Minibinder variants against a PC4 C-terminal domain-containing protein

The binder covered a surface where a helix of the target lay beside several strands. Nonpolar side chains lined the seam between them, glutamates ran along the helix, and arginines and a lysine bordered the strand side. The target was a transcriptional coactivator p15 (PC4) C-terminal domain-containing protein, and the binder was a three-helix minibinder of 76 residues.

Target sequence: MAEIKYDIIQRIAVLSQRPRGWERQLNLISWNGGEPKYDIRDWSPDGTRMGKGISLSAEELGVLKGILEEMEEITVPEEPDLPEE

Starting binder sequence: MSLKEILDRIVNSPRNRGRRKLAKKVFYRVARYARVTNGGEEPEEEDGEMSDELLVKAAEPAMRFLRILRRVLKKQ

A model of the two together, with the target as the first chain:
Amino acid sequence: MAEIKYDIIQRIAVLSQRPRGWERQLNLISWNGGEPKYDIRDWSPDGTRMGKGISLSAEELGVLKGILEEMEEITVPEEPDLPEE
Amino acid sequence: MSLKEILDRIVNSPRNRGRRKLAKKVFYRVARYARVTNGGEEPEEEDGEMSDELLVKAAEPAMRFLRILRRVLKKQ
């Protein structure tokens, strides 16, 4: 147990295409055998190089889902306008 | 609705009742990530609590990123 290791437990989604063939992905990753975390990170085209990312615990993802659901209530009807008449 | 009003609503969502401080921290972490990775200038962070001004300044790149994330997660 000498090196930082990771296991991609589940490949969840590709979020966007990035320049030069990189992809921003959402994956469930276990770091050093730890509890899996939801990882958002850019990856090289061949999947061997990791870019910048953030990892969220299950609790943090749950909070993020609440944010996303509230955003849907606000932003889906379009930009804010006076609701009139 | 102004951007500030939108941010207040999403971080104070009833869906996150009891965890609104965590929701604000998570949103800011996501916003910073989205800003930095889209070539934006890294915001200067001040020690202590995240201010409403910092939250607003970081919110626009975060909203774009979060809309993509929402779309992807709904397909599941």

Every complex described here was a computed model, and every binding outcome was predicted from such models rather than measured. Each design was made by mutating the incumbent, the best design up to that point, and its mutations were carried forward only if it took over that role. Mutations always refer to binder positions.

The first design carried N16F/R70K. Binder Asn16, in the loop after helix 1, had no lasting contact with the target, while Arg70 in helix 3 lay against target Leu68 and Glu72. The design was predicted to bind more tightly and became the incumbent. Phe16 settled onto target Val63, Gly66 and Ile67, and Lys70 stayed against target Leu68. Covering that nonpolar stretch of helix with a ring may have helped, but the two mutations were not separated.

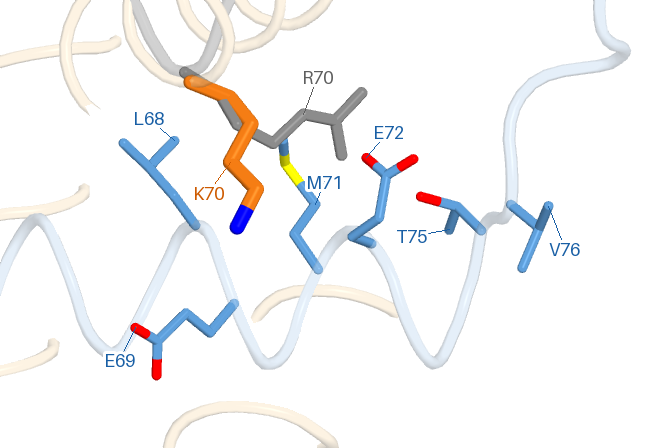
R70K beside target Leu68 and Glu72, with the old side chain in gray, the new one in orange and target residues in blue. The close-ups each come from a single predicted structure, whose polar contacts are dashed; the text goes by what most predictions agree on, which may be fewer bonds.

M63R/I68L/L69F changed helix 3, where binder Met63 touched target Met71, Ile68 touched target Leu15, and Leu69 touched target Leu15 and Ile40. Predicted binding was weaker. Arg63 made no stable contact and the binder's new Leu68 only grazed the target, although Phe69 reached further, to target Leu26, Leu61, Leu64 and Leu68. The lost nonpolar packing, crowding by the ring, or both could have been responsible.

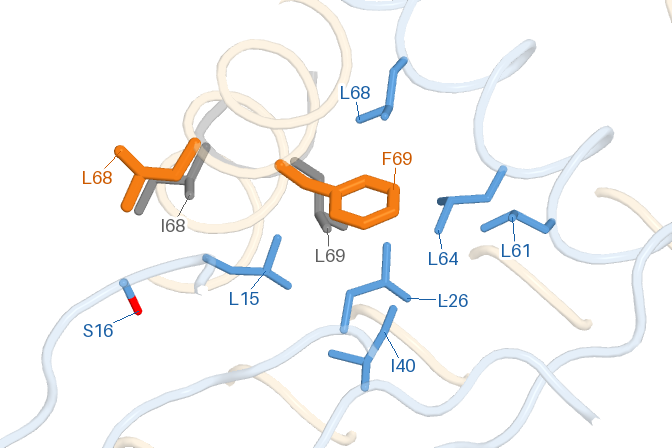
L69F and I68L with target Leu15, Leu26, Ile40, Leu61, Leu64 and Leu68.

F65Q replaced a helix 3 phenylalanine that rested on target Arg24 and Ile40. Predicted affinity decreased. Gln65 hydrogen-bonded to target Arg24 but no longer reached Ile40, which also lost its contact with binder Tyr33. A polar bond was apparently a poor exchange for aromatic cover over this part of the strands.

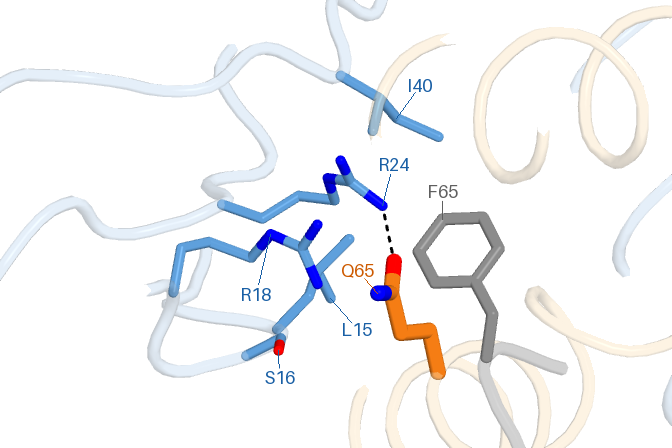
F65Q with target Leu15, Arg24 and Ile40.

In F16L/A23V/T37V, the replaced Phe16 had covered target Val63, Gly66 and Ile67. In helix 2, Ala23 had brushed target Val63 and Ile67, and Thr37 had hydrogen-bonded to target Arg18 and Arg24 and touched Lys52. Predicted binding was about the same, so the incumbent stayed. Leu16 lost target Val63, Val23 sat more fully on target Val63 and Ile67, and Val37 bonded to both arginines through its backbone. Small gains and losses may have cancelled.

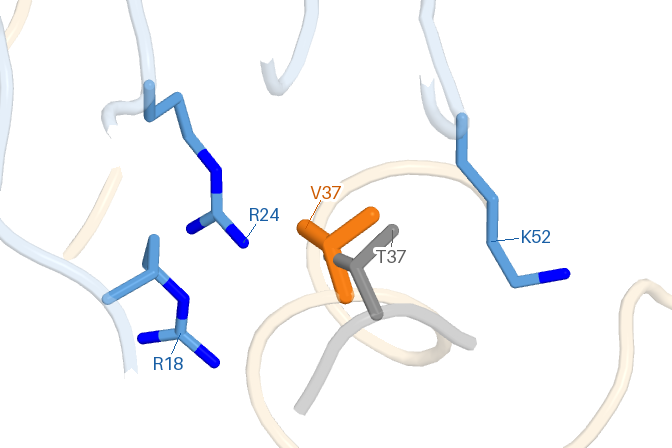
T37V with target Arg18, Arg24 and Lys52.

K70Y put an aromatic ring in place of the helix 3 lysine that lay against target Leu68. Predicted affinity was essentially unchanged. Tyr70 spread across target Leu68, Glu69 and Glu72, while elsewhere binder Ser13 let go of target Glu70. The broader contact brought no net benefit, which suggested a tolerant position at the rim of the interface.

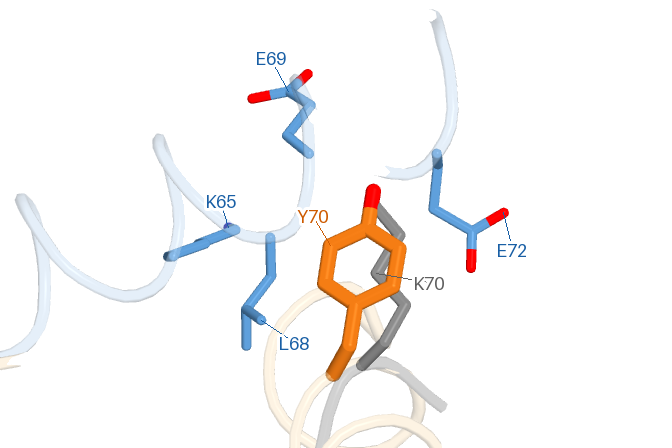
K70Y with target Leu68, Glu69 and Glu72.

L66I/L69W altered two helix 3 leucines, Leu66 against target Leu68 and Met71, and Leu69 against target Leu15 and Ile40. This design was predicted to bind worse. Ile66 kept the same partners, whereas Trp69 left target Leu15 and lay among Leu26, Ile40, Leu61 and Leu64. Together with the earlier phenylalanine, this hinted that the seam suited leucine better than a bulky ring, though neither ring was tried alone.

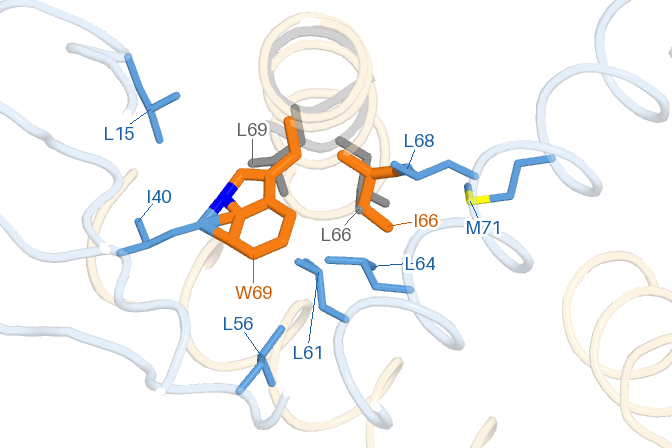
L69W and L66I with target Leu15, Ile40, Leu61, Leu64, Leu68 and Met71.

S13N changed a loop serine that touched and hydrogen-bonded to target Glu70. The modelled interface was about as good as before. Asn13 only skimmed that glutamate, and several nonpolar contacts shifted elsewhere. The serine's hydrogen bond probably contributed little, as is common where water can take over the same role.

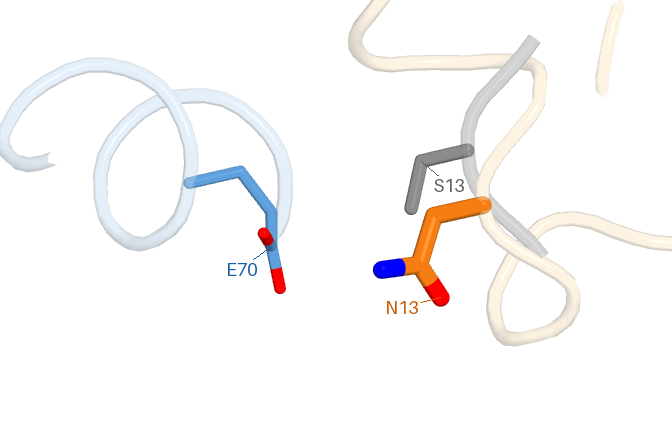
S13N with target Glu70.

F16A/R71K removed the loop ring lying on target Val63, Gly66 and Ile67, and exchanged a helix 3 arginine that had no regular partner. The modelled interface deteriorated. Ala16 made no lasting contact, and Lys71 came only faintly against target Glu79 and Pro80. The likelier cause was that alanine gave up the ring's packing and offered nothing in its place.

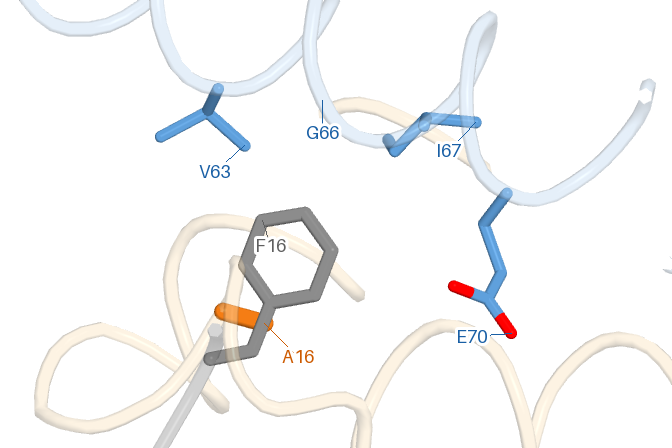
F16A with target Val63, Gly66 and Ile67.

V26A trimmed a helix 2 valine that met target Glu60, Val63, Leu64 and Ile67. Predicted binding held roughly level. Ala26 retained target Glu60 and Leu64, while binder Leu7 and Val11 picked up target Ile67 and binder Arg19 reached target Val63. These neighbours may have compensated for the smaller side chain.

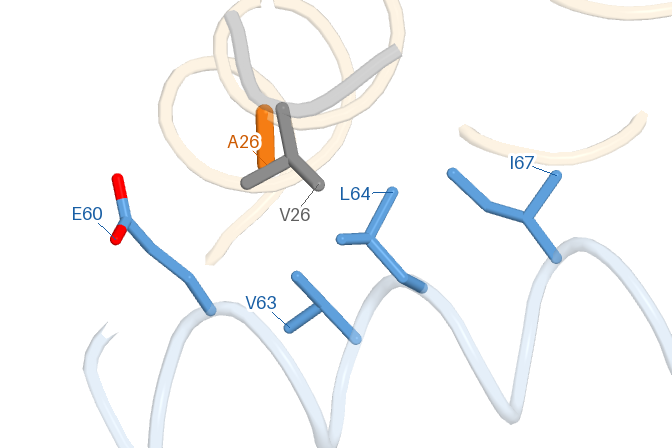
V26A with target Glu60, Val63, Leu64 and Ile67.

L66F enlarged the helix 3 leucine that sat on target Leu68 and Met71. Predicted affinity increased, and this design became the incumbent. Phe66 had the same partners, while binder Phe65 gained target Leu15 and binder Leu69 lost target Ile40. As the only mutation, L66F accounted for the gain, plausibly because its broad ring covered that nonpolar patch more completely.

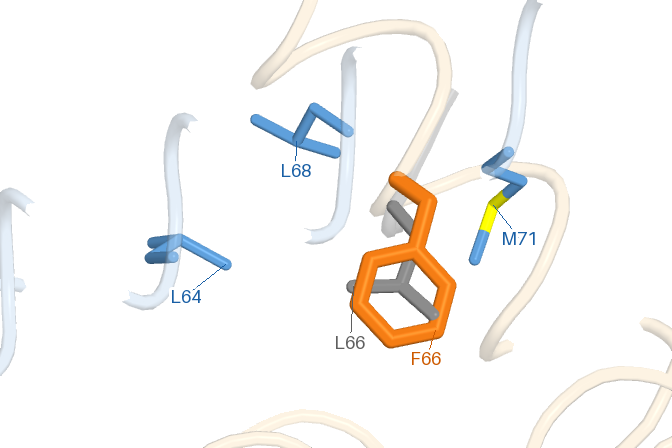
L66F with target Leu64, Leu68 and Met71.

A23V/R35Y/K70R came next. In helix 2, Ala23 lightly touched target Val63 and Ile67 and Arg35 had no stable partner, while Lys70 in helix 3 now lay along target Leu68 and Glu72. The modelled interface improved, and all three mutations passed into the new incumbent. Val23 rested firmly on target Val63 and Ile67, Tyr35 stayed off the target, and Arg70 kept the lysine's partners. Val23 offered the most visible explanation, but it had also appeared in a design with no net gain, so the credit remained unassigned.

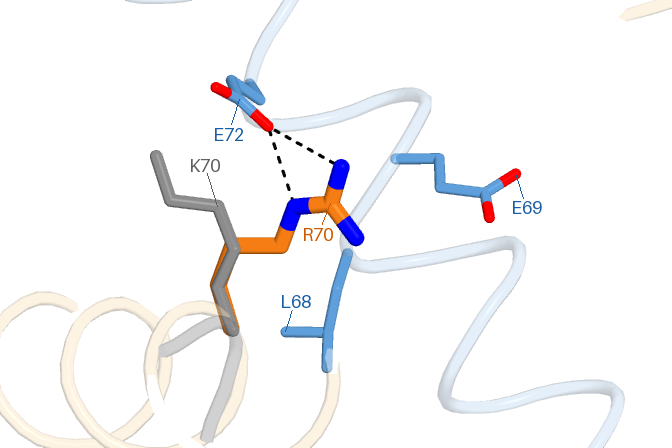
K70R with target Leu68, Glu69 and Glu72.

R15E/Y33K/L73I involved three separate sites. Binder Arg15, in the loop, formed salt bridges with target Glu69 and Glu70. Tyr33 in helix 2 lay across target Arg24, Ile40, Lys52, Gly53 and Ile54, hydrogen-bonding to Arg24 and the Lys52 backbone, and binder Leu73 in helix 3 touched target Lys65. The design was predicted to bind far more weakly. Glu15 now faced the target's glutamates, and Lys33 lost the ring's packing and sat near target Arg24, while Ile73 kept its contact. Like-charge repulsion at both sites and the missing ring probably shared the blame.

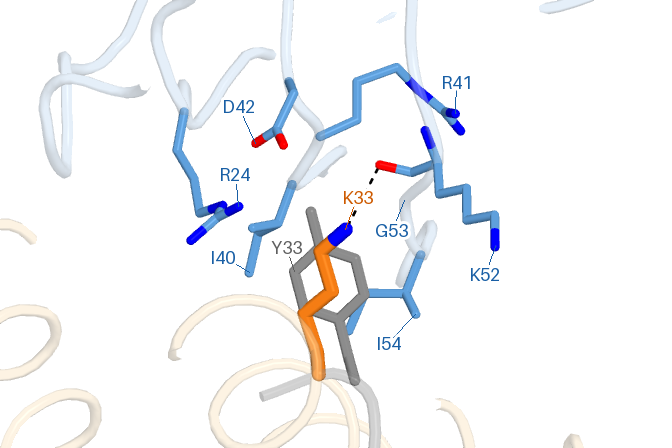
Y33K with target Arg24, Ile40, Lys52, Gly53 and Ile54.

I10K/Y33N/K74S replaced the same tyrosine on the strands, along with Ile10 in helix 1, which touched target Ile67 and Met71, and Lys74 in helix 3, which paired with target Glu72. Predicted affinity decreased sharply. Asn33 touched only target Ile54, Lys10 lost target Met71, and Ser74 could not keep the salt bridge. Both large losses thus involved Tyr33, suggesting that it was an anchor, although neither design isolated it.

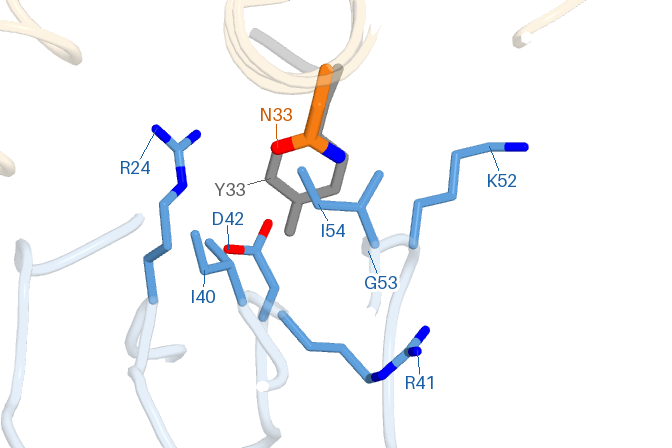
Y33N with target Arg24, Ile40, Lys52, Gly53 and Ile54.

L22F/E42L changed a helix 2 leucine lying on target Glu59 and Val63, and a loop glutamate salt-bridged to target Lys52. The design was predicted to bind about as well as the incumbent. Phe22 added target Glu60 to the old contacts, and Leu42 had no stable partner. Either the salt bridge mattered little or the larger ring offset its loss.

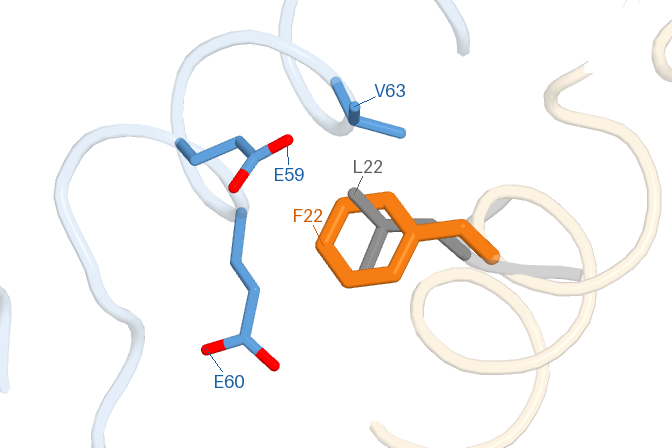
L22F with target Glu59, Glu60 and Val63.

N12E/F16N/V56E returned the loop position covering target Gly66 and Ile67 to asparagine, and changed binder Asn12 in helix 1 and Val56 in helix 3, neither of which engaged the target. There was little change in predicted binding. The new glutamates stayed clear, Asn16 hydrogen-bonded to target Glu70, and binder Arg15 gained a salt bridge to target Glu73. These polar contacts seemed able to stand in for the ring's packing.

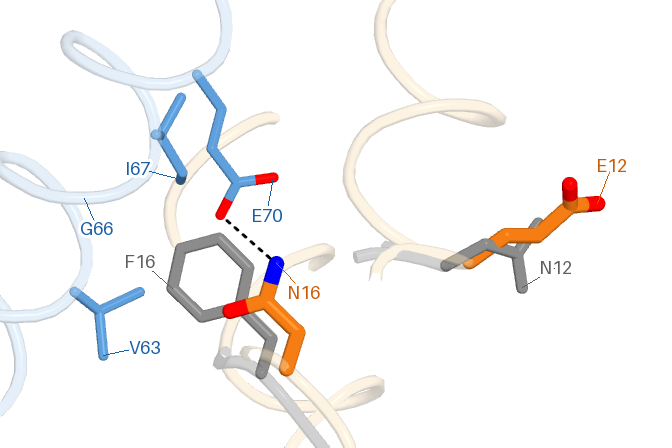
F16N and N12E with target Gly66, Ile67 and Glu70.

R29K/T37A/Q76L acted along the target's strands. In helix 2, Arg29 hydrogen-bonded to the backbone of target Ser55, and Thr37 engaged target Arg18, Arg24 and Lys52; the binder's terminal Gln76 touched target Ile12. Predicted affinity stayed about level. Lys29 kept the backbone bond and added target Ile54 and Leu56, and Leu76 remained on target Ile12. The Ala37 backbone and binder Asn38 both bonded to target Arg24, perhaps covering for the missing hydroxyl.

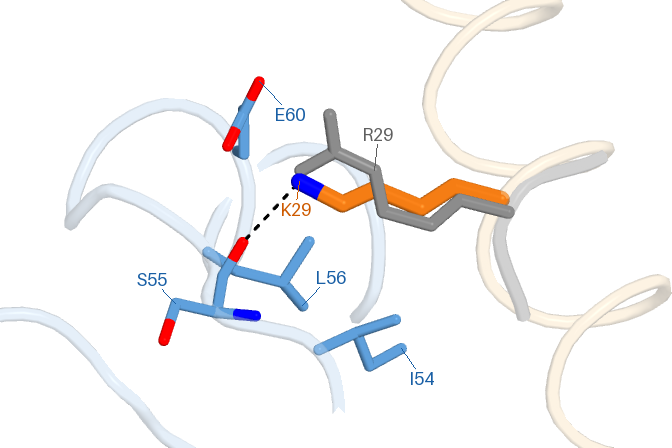
R29K with target Ile54, Ser55 and Leu56.

F16Y/L22K added a hydroxyl to the loop ring on target Gly66 and Ile67, and placed a charge where Leu22 met target Glu59 and Val63. This pair was predicted to bind more weakly. Tyr16 hydrogen-bonded to the backbone of target Gly66 and Ile67 but lost its nonpolar contact with Ile67. Lys22 kept the leucine's partners and formed a salt bridge with target Glu59. The new polar bonds apparently did not make up for the loss of nonpolar character.

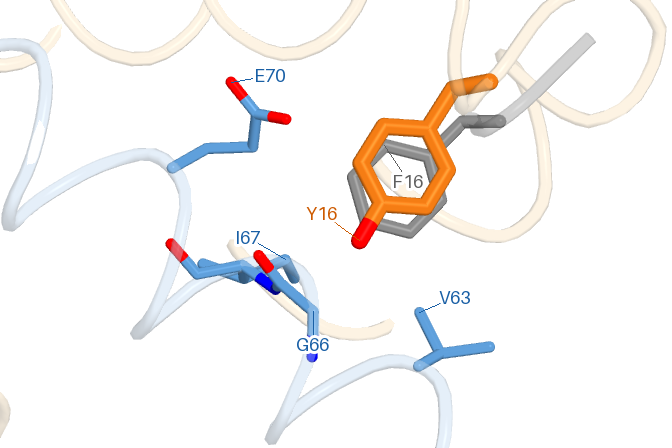
F16Y with target Val63, Gly66 and Ile67.

F16Y was then made alone, again replacing the phenylalanine on target Gly66 and Ile67. Predicted binding was weaker here too, so the tyrosine was sufficient for a loss without Lys22. It made the same backbone bonds and lay on target Gly66 and Glu70 instead of Ile67. Its hydroxyl may have pulled the ring off the nonpolar patch, or cost more to strip of water than its bonds repaid.

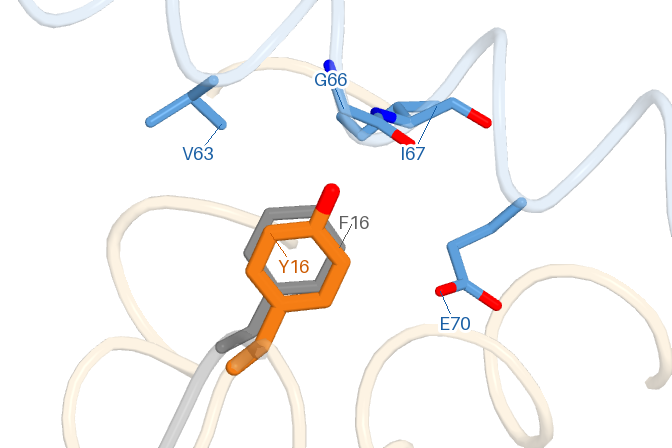
F16Y with target Gly66, Ile67 and Glu70.

F16N/K25R/A59R replaced that same phenylalanine, a helix 2 lysine paired with target Glu60, and a helix 3 alanine with no regular target contact. The modelled interface neither improved nor deteriorated appreciably. Asn16 again hydrogen-bonded to target Glu70, and neither new arginine found a lasting partner. This second level result with asparagine cautioned against crediting the first design's gain to Phe16 alone.

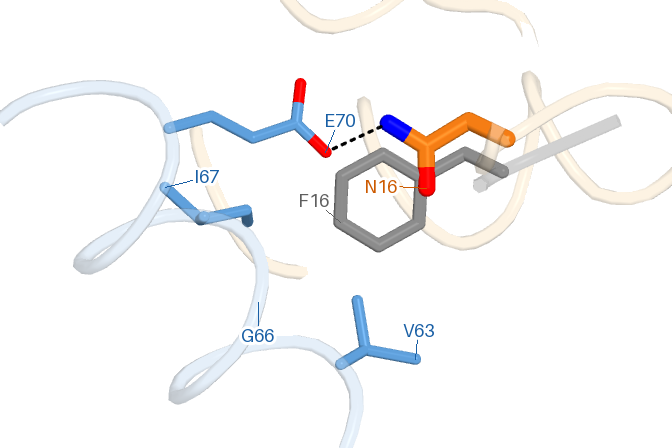
F16N with target Gly66, Ile67 and Glu70.

The best design overall was the incumbent established by A23V/R35Y/K70R. Since position 70 had returned to arginine, it differed from the start by N16F/A23V/R35Y/L66F. It was predicted to bind far better than the starting design, and its interface was modelled with confidence.

Final binder sequence: MSLKEILDRIVNSPRFRGRRKLVKKVFYRVARYAYVTNGGEEPEEEDGEMSDELLVKAAEPAMRFFRILRRVLKKQ

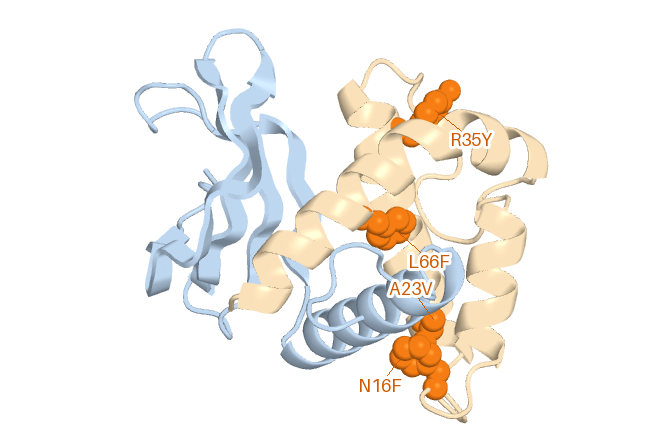
The whole final complex, with the target in pale blue, the binder in pale orange and the side chains that differ from the start as orange spheres.

Overall, the predictions favored aromatic side chains on both the target's helix and its strands. The clearest cases were binder Phe66 on target Leu68 and Met71, and binder Phe65 by target Leu15 and Arg24, each supported by a single mutation. Binder Tyr33, which combined packing with hydrogen bonds on the strands, appeared central on the evidence of combined mutations. Around these, the favored design kept aliphatic residues at binder positions 10, 23, 68 and 69, methionine at 63, and positive charges at 15 and 74 facing the target's glutamates. Binder position 16 accepted phenylalanine or, alongside other mutations, a leucine that packed or an asparagine that bonded to target Glu70. Binder positions 13, 26 and 70 tolerated the single substitutions tried.

The predictions disfavored tyrosine at binder position 16 and glutamine at 65. With less certainty about each mutation's share, they also disfavored alanine at 16, bulky rings at 69, lysine or asparagine in place of Tyr33, and like charges set against target Arg24, Glu69 or Glu70. An added hydrogen bond or a wider spread of contacts did not by itself bring stronger predicted binding.